Biochemist: How does our starting nanobody sit on its target, an Arm DNA-binding domain-containing protein from Bacteroidales?

Target: MPTVVVRFETCKKAIGYGTVYYRIYKGHNRRMEFSSHLHLPTSSWDETTKTIRGEHPKACLFRAQMEADLRLLNRIITEDVTGRLTMGDMIAIFKHQRTIIK

Starting nanobody: QVQLQESGGGLVQPGGSLRLSCAASGFTVSTYAMSWVRQAPGEGREWVSVILASDSRTYYVDSVKGRFTIARDNVKNTLYLLMDSLKSDDTAVYYCAKHPSDYELDPKVYWGQGTQVTVSS

Computed backbone of the complex, before any changes:
């Protein structure tokens, strides 16, 4: 069964900032990664828990977005009962069904 | 080398119809998830429709359901978007997008150059 994890990658050109990525693992040594487009200060990222910390309105908004994104990705995976979706299919469905929280 | 070229855009009156084409080279359209994405002036990209690699299921954004149809012609290696009952809100540049497969070494989305659709009375 495919799994989804969150990765945070620091930006070399904007010191003190990074981007949240989603990574899908499927089968042996196959993985595919794509950007959430959530760009936040490194100080807001908790690497131990893989969460966005802080009470600033923007941090709360990004946390809600990441939680909704992970729910959608996990739903796409679990609803594929036959296991026939490719990772490309999963990402395509995600991009189509994603709602940006405002 | 992956290449995507959109065509079929133009100026049409509200209620009109258009068929967009995306001619593909360097890959077989039936083996990849394929999308239509549009961008209106001053707005972000909106994912309009997708056809899946695995079973050819189709998805549409709510604003176009019942009006637009995504299809592919495997003989011509071409993706289509059939647009009926066009509205002014459909005015945008329309892009064809190829999603990666599980077996690619460099998985990324490839984009065409876009074709302009203008719905104006």
């Amino acid at each position: 069964m495919p799994t989804v994890v969150v990765r945070f990658e620091t930006c070399k050109k904007a010191i003190g900032y990074g981007t949240v990525y989603y990574r899908i693992y499927k089968g042996h040594n196959r993985r595919m990664e794509f950007s959430s487009h959530l760009h936040l200060p490194t100080s807001s990222w908790d690497e131990t828990t893989k969460t966005i910390r802080g009470e600033h309105p923007k941090a709360c908004l990004f946390r809600a977005q990441m939680e909704a994104d992970l729910r959608l990705l996990n739903r796409i995976i679990t609803e594929d009962v036959t296991g026939r979706l490719t990772m490309g299919d999963m990402i395509a469905i995600f991009k189509h069904q994603r709602t940006i929280i405002k | 080398q992956v290449q995507l070229q959109e065509s079929g855009g133009g100026l049409v009156q509200p209620g009109g119809s258009l068929r967009l084409s995306c001619a593909a080279s360097g890959f077989t359209v039936s083996t990849y998830a394929m999308s239509w994405v549009r961008q209106a002036p001053g707005e972000g990209r909106e994912w309009v429709s997708v056809i899946l690699a695995s079973d050819s299921r189709t998805y549409y954004v709510d604003s176009v359901k019942g009006r637009f149809t995504i299809a592919r012609d495997n003989v011509k290696n071409t993706l289509y978007l059939l647009m009926d009952s066009l509205k002014s809100d459909d005015t945008a540049v329309y892009y064809c997008a190829k999603h990666p497969s599980d077996y690619e070494l460099d998985p990324k989305v490839y984009w065409g150059q876009g074709t302009q659709v203008t719905v104006s009375s």

Structural biologist: All structures and binding effects here are computed predictions, not measurements. Numbering runs sequentially along each chain, without an antibody scheme.

The nanobody's CDR2 loop lies against a target helix bearing Asp89, Ile93 and His96, with framework Trp47 against the target's Lys95. In CDR3, Pro100 and Pro107 touch the target's strand residue Met32, while Asp102 forms salt bridges with target Lys26 and Arg30.

Biochemist: What does L105Y do to the nanobody?

Structural biologist: Leu105, in CDR3, has no stable target contact. The mutation is predicted to improve binding and gives us the current lead. Tyrosine finds no steady partner either, so contacts don't explain the gain.

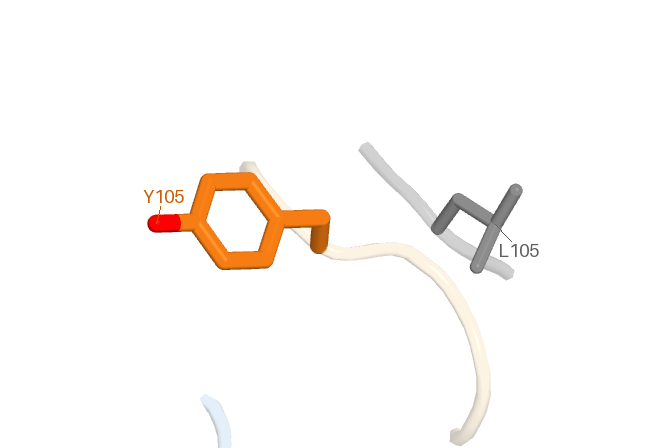
L105Y, with no target residue near enough to draw; close-ups show old side chains gray, new ones orange and target residues blue. Dashes in these pictures mark polar contacts in a single prediction; a bond that most other predictions lack is treated as absent in the text.

Biochemist: And L52R+S54R?

Structural biologist: In CDR2, Leu52 rests against target Asp89 and Ile93, and Ser54 hydrogen-bonds to that aspartate through backbone and side chain. Predicted affinity is far lower than the current lead's, with no reliable placement. Two arginines may crowd this site despite complementing the aspartate's charge.

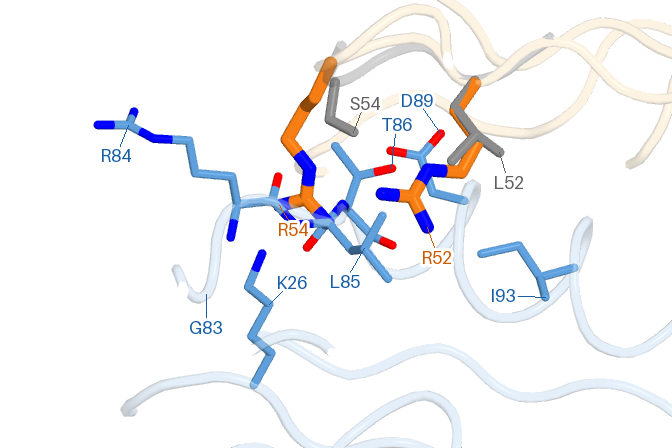
L52R+S54R overlaid on the earlier pose, near target Arg84, Asp89 and Ile93.

Biochemist: What about A53H?

Structural biologist: The backbone of CDR2's Ala53 hydrogen-bonds to target Asp89. Histidine is expected to hurt. That bond survives, so the contacts offer no clear cause.

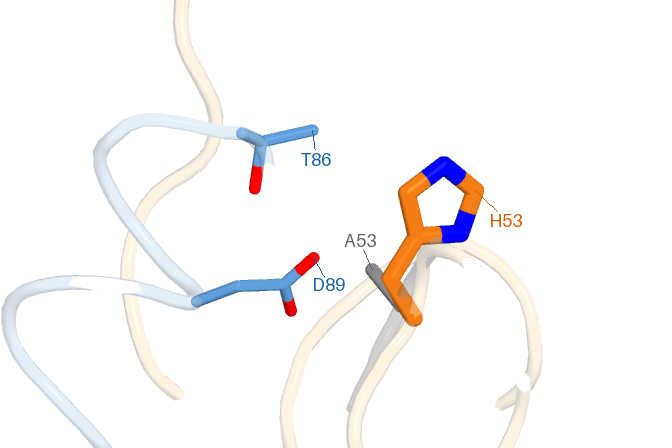
A53H beside target Thr86 and Asp89.

Biochemist: How does L52K fare?

Structural biologist: This replaces the leucine lying against target Asp89 and Ile93, and is predicted to impair binding severely. No dependable pose emerges. Charged lysine probably suits the greasy isoleucine surface poorly.

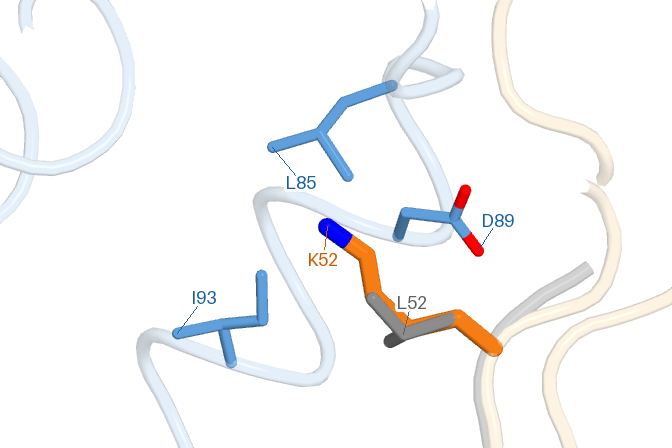
L52K overlaid on the earlier pose, with target Leu85, Asp89 and Ile93.

Biochemist: And S54N+R57G?

Structural biologist: Ser54 bonds to target Asp89, while Arg57, also in CDR2, grazes target Leu85. Together the mutations are expected to hurt badly, leaving the binding geometry uncertain. Asparagine may not reproduce serine's hydrogen bonding, or glycine may loosen the loop.

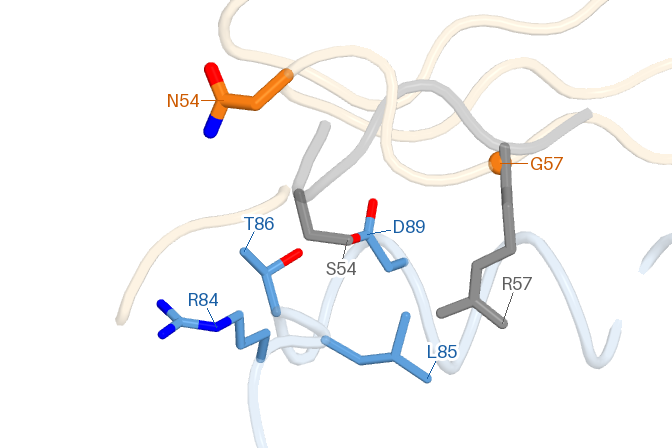
S54N+R57G on the earlier pose, near target Leu85 and Asp89.

Biochemist: What happens with L52H+S54D?

Structural biologist: Both original residues meet target Asp89. Predicted affinity is much lower, and the nanobody cannot be placed with confidence. Repulsion between the aspartates is plausible, though losing leucine could suffice.

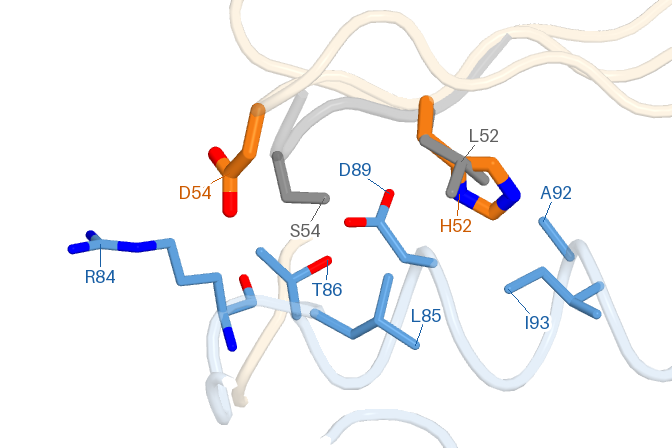
L52H+S54D on the earlier pose, with target Asp89, Ala92 and Ile93.

Biochemist: And the V50T+S101F trial?

Structural biologist: CDR2's Val50 touches target His96, and CDR3's Ser101 brushes target Met32. The pair is predicted to impair binding greatly. Yet threonine adds hydrogen bonds to that histidine, and phenylalanine reaches target Thr86. Burying a hydroxyl or accommodating the ring may cost more than these contacts return.

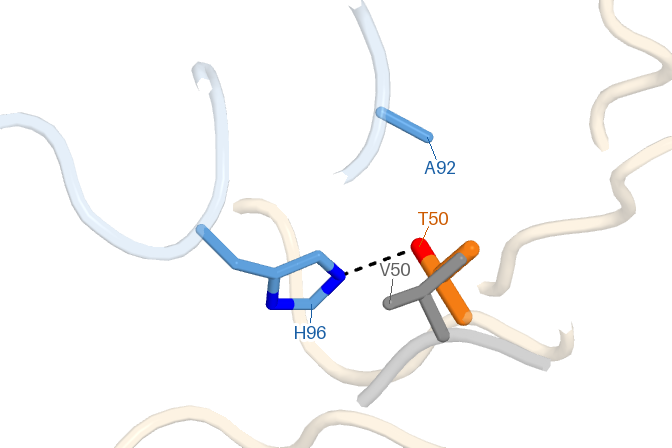
V50T beside target Ala92 and His96.

Biochemist: What about A53K+P107V?

Structural biologist: Ala53 bonds to target Asp89, and Pro107 leans on target Met32. Predicted affinity is far lower. Lysine keeps the backbone bond and valine touches target Met32 and Glu33, but nanobody Asp102 loses its salt bridge to target Lys26. CDR3 may shift, though neither mutation can be blamed alone.

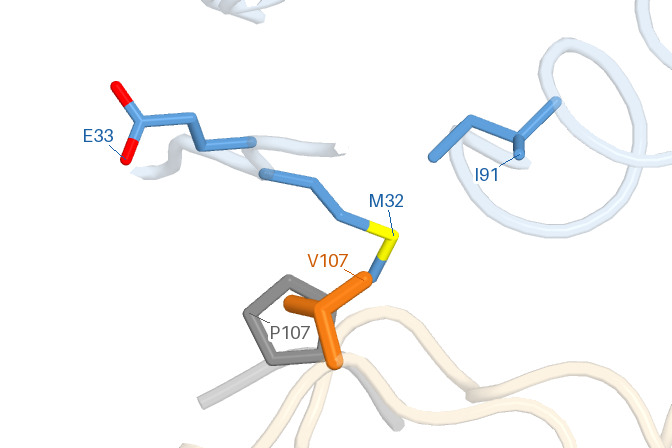
P107V with target Met32, Glu33 and Ile91.

Biochemist: What does S30G do?

Structural biologist: Ser30, in CDR1, makes no lasting target contact. Predicted affinity is essentially unchanged, so the current lead keeps serine. Glycine likewise engages nothing, probably explaining the indifference.

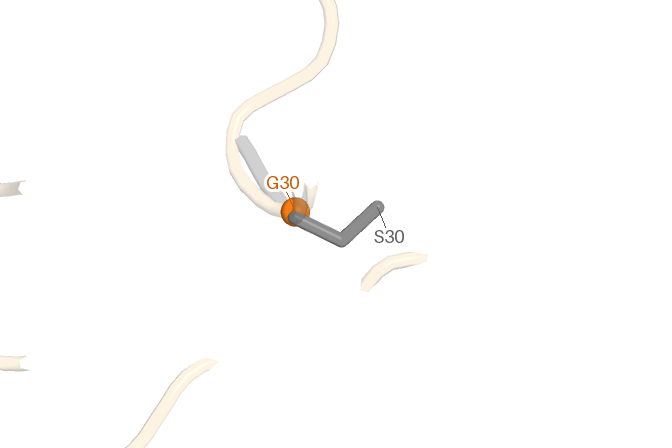
S30G, with no target residue close enough to show.

Biochemist: And L52F?

Structural biologist: Leucine sits against target Asp89 and Ile93. Phenylalanine is expected to hurt greatly, and yields no trustworthy pose. Hydrophobicity alone seems insufficient; a rigid ring may not fit where branched leucine does.

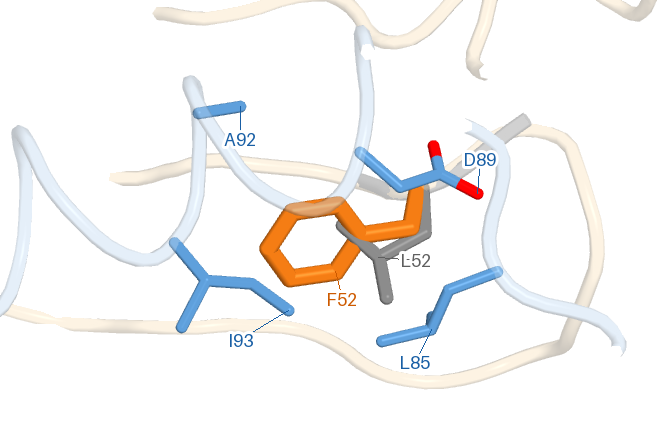
L52F overlaid on the earlier pose, near target Asp89, Ala92 and Ile93.

Biochemist: How about D55G?

Structural biologist: Asp55, in CDR2, has no persistent target partner. Predicted affinity is much lower with glycine. It has no partner either, so contacts cannot explain this; perhaps aspartate helps maintain the loop's shape.

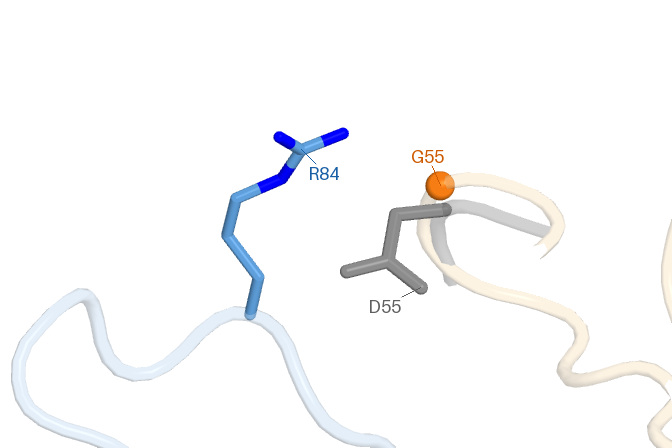
D55G near target Arg84.

Biochemist: And A53Y+H99F?

Structural biologist: Ala53 bonds to target Asp89, and CDR3's His99 touches target Ala92. This trial is predicted to impair binding sharply. Tyrosine keeps the backbone bond and reaches target Thr86, while phenylalanine contacts target Gly88, Ile91, Ala92 and Lys95. However, nanobody Tyr103 loses its hydrogen bond to target Arg30, suggesting the added bulk disturbs the fit elsewhere.

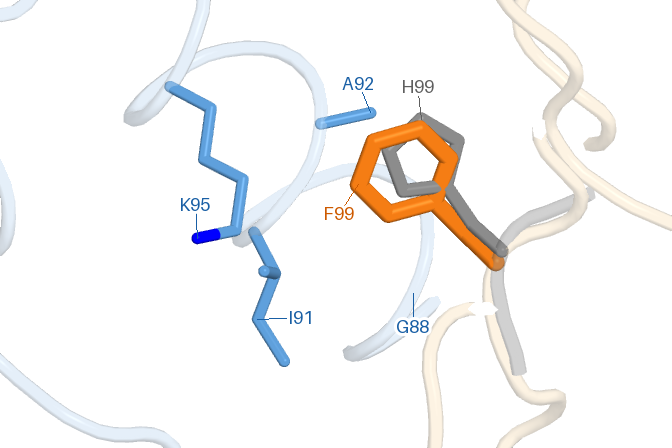
H99F with target Gly88, Ile91, Ala92 and Lys95.

Biochemist: What about S54K+S101L?

Structural biologist: Ser54 hydrogen-bonds to target Asp89, and Ser101 skims target Met32. These mutations are expected to hurt severely, with no convincing docking. Losing Ser54's hydroxyl may matter, but its effect isn't isolated.

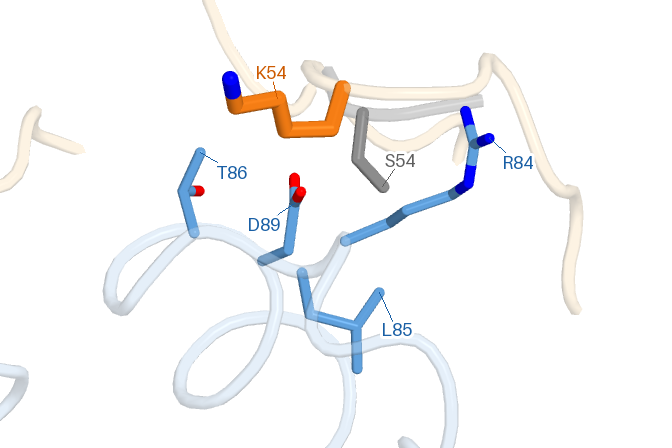
S54K near target Arg84, Leu85, Thr86 and Asp89.

Biochemist: And P107A?

Structural biologist: Pro107 rests on target Met32. Predicted affinity is higher, and alanine joins Tyr105 in the current lead. It preserves that contact, perhaps while letting the backbone settle without proline's constraining ring.

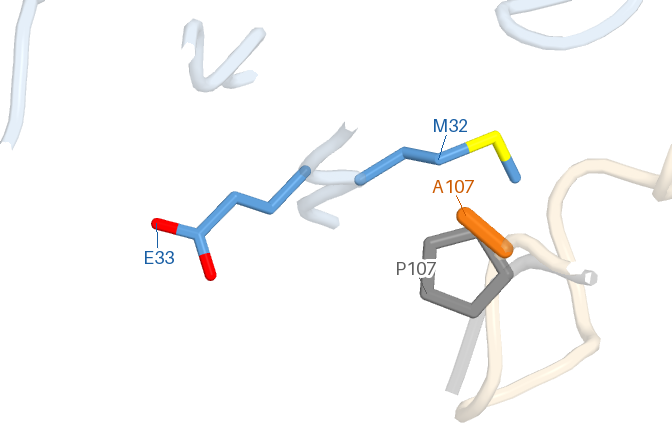
P107A beside target Met32 and Glu33.

Biochemist: How does T31D+Y103D fare?

Structural biologist: CDR1's Thr31 has no regular target contact; CDR3's Tyr103 lies against target Arg30 and hydrogen-bonds to it. Predicted binding stays about the same, so neither mutation is kept. Asp31 remains unengaged, while Asp103 forms a salt bridge with that arginine, possibly an even trade.

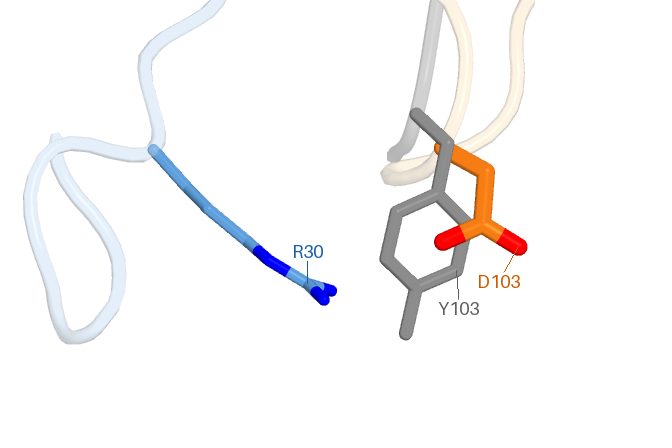
Y103D beside target Arg30.

Biochemist: What about L52G?

Structural biologist: This changes the leucine contacting target Asp89 and Ile93. Predicted affinity is far lower, and the pose is unresolved. Glycine probably leaves a gap against the helix and makes the loop floppier.

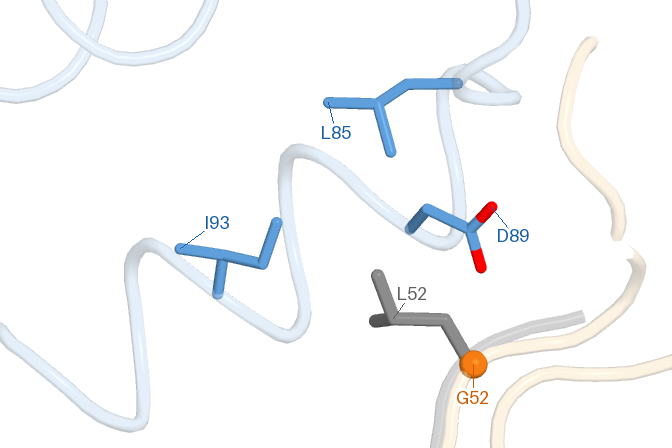
L52G on the earlier pose, with target Leu85, Asp89 and Ile93.

Biochemist: And P100A+S101G?

Structural biologist: Pro100 presses on target Met32, which Ser101 only grazes. The pair is expected to help and enters the current lead. Alanine keeps the packing and glycine the glancing touch. Extra backbone freedom may ease the fit, though neither mutation earns separate credit.

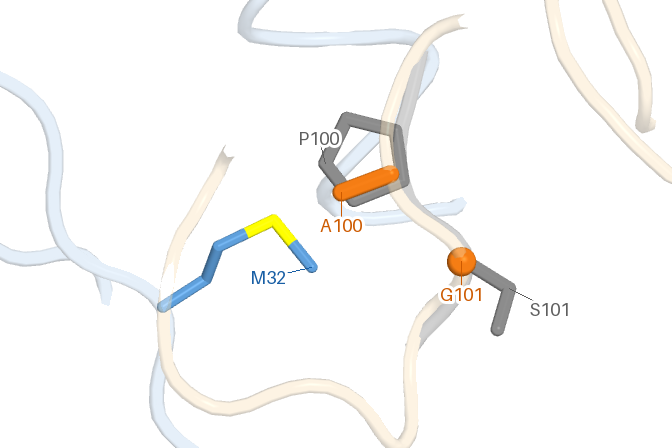
P100A+S101G beside target Met32.

Biochemist: Which design is best overall?

Structural biologist: The one carrying P100A+S101G+L105Y+P107A, whose predicted affinity is far higher than the starting nanobody's.

Its sequence: QVQLQESGGGLVQPGGSLRLSCAASGFTVSTYAMSWVRQAPGEGREWVSVILASDSRTYYVDSVKGRFTIARDNVKNTLYLLMDSLKSDDTAVYYCAKHAGDYEYDAKVYWGQGTQVTVSS

Its interface is confidently modelled. The backbones of nanobody Tyr105 and Ala107 now hydrogen-bond to the backbone of target Glu33. Alanine has an amide hydrogen that proline lacks, which may assist this pairing.

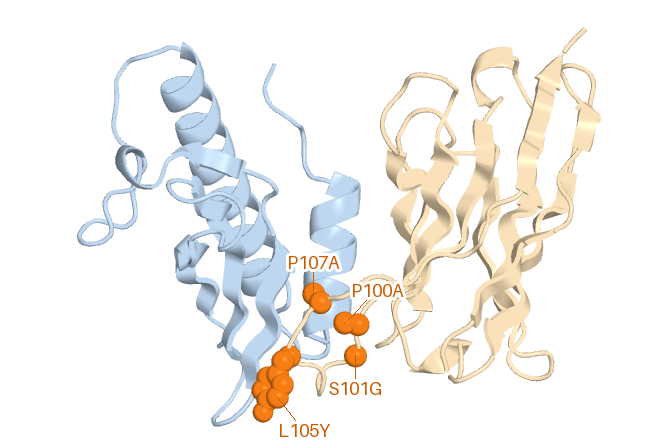
The final complex, with the target pale blue, the nanobody pale orange and side chains differing from the start as orange spheres.

Biochemist: So what does this target want from a binder?

Structural biologist: Against the target helix, the predictions favor the original CDR2: medium-sized, aliphatic Leu52, small Ala53, and probably hydroxyl-bearing Ser54, although that serine never changes alone. They also favor keeping the nanobody's Asp55, despite its lack of steady contacts, with Trp47, Val50, Tyr59 and His99 supplying further packing.

In CDR3, they favor tyrosine at 105 and small residues at 100, 101 and 107, with alanines against target Met32 and backbone pairing at target Glu33. The nanobody's acidic Asp102 holds target Arg30 and the backbone of target Met87 and Gly88, while position 103 appears to accept tyrosine or aspartate.

The predictions argue against replacing the nanobody's Leu52, putting bulky or newly charged side chains around target Asp89, and assuming that extra contacts mean higher predicted affinity.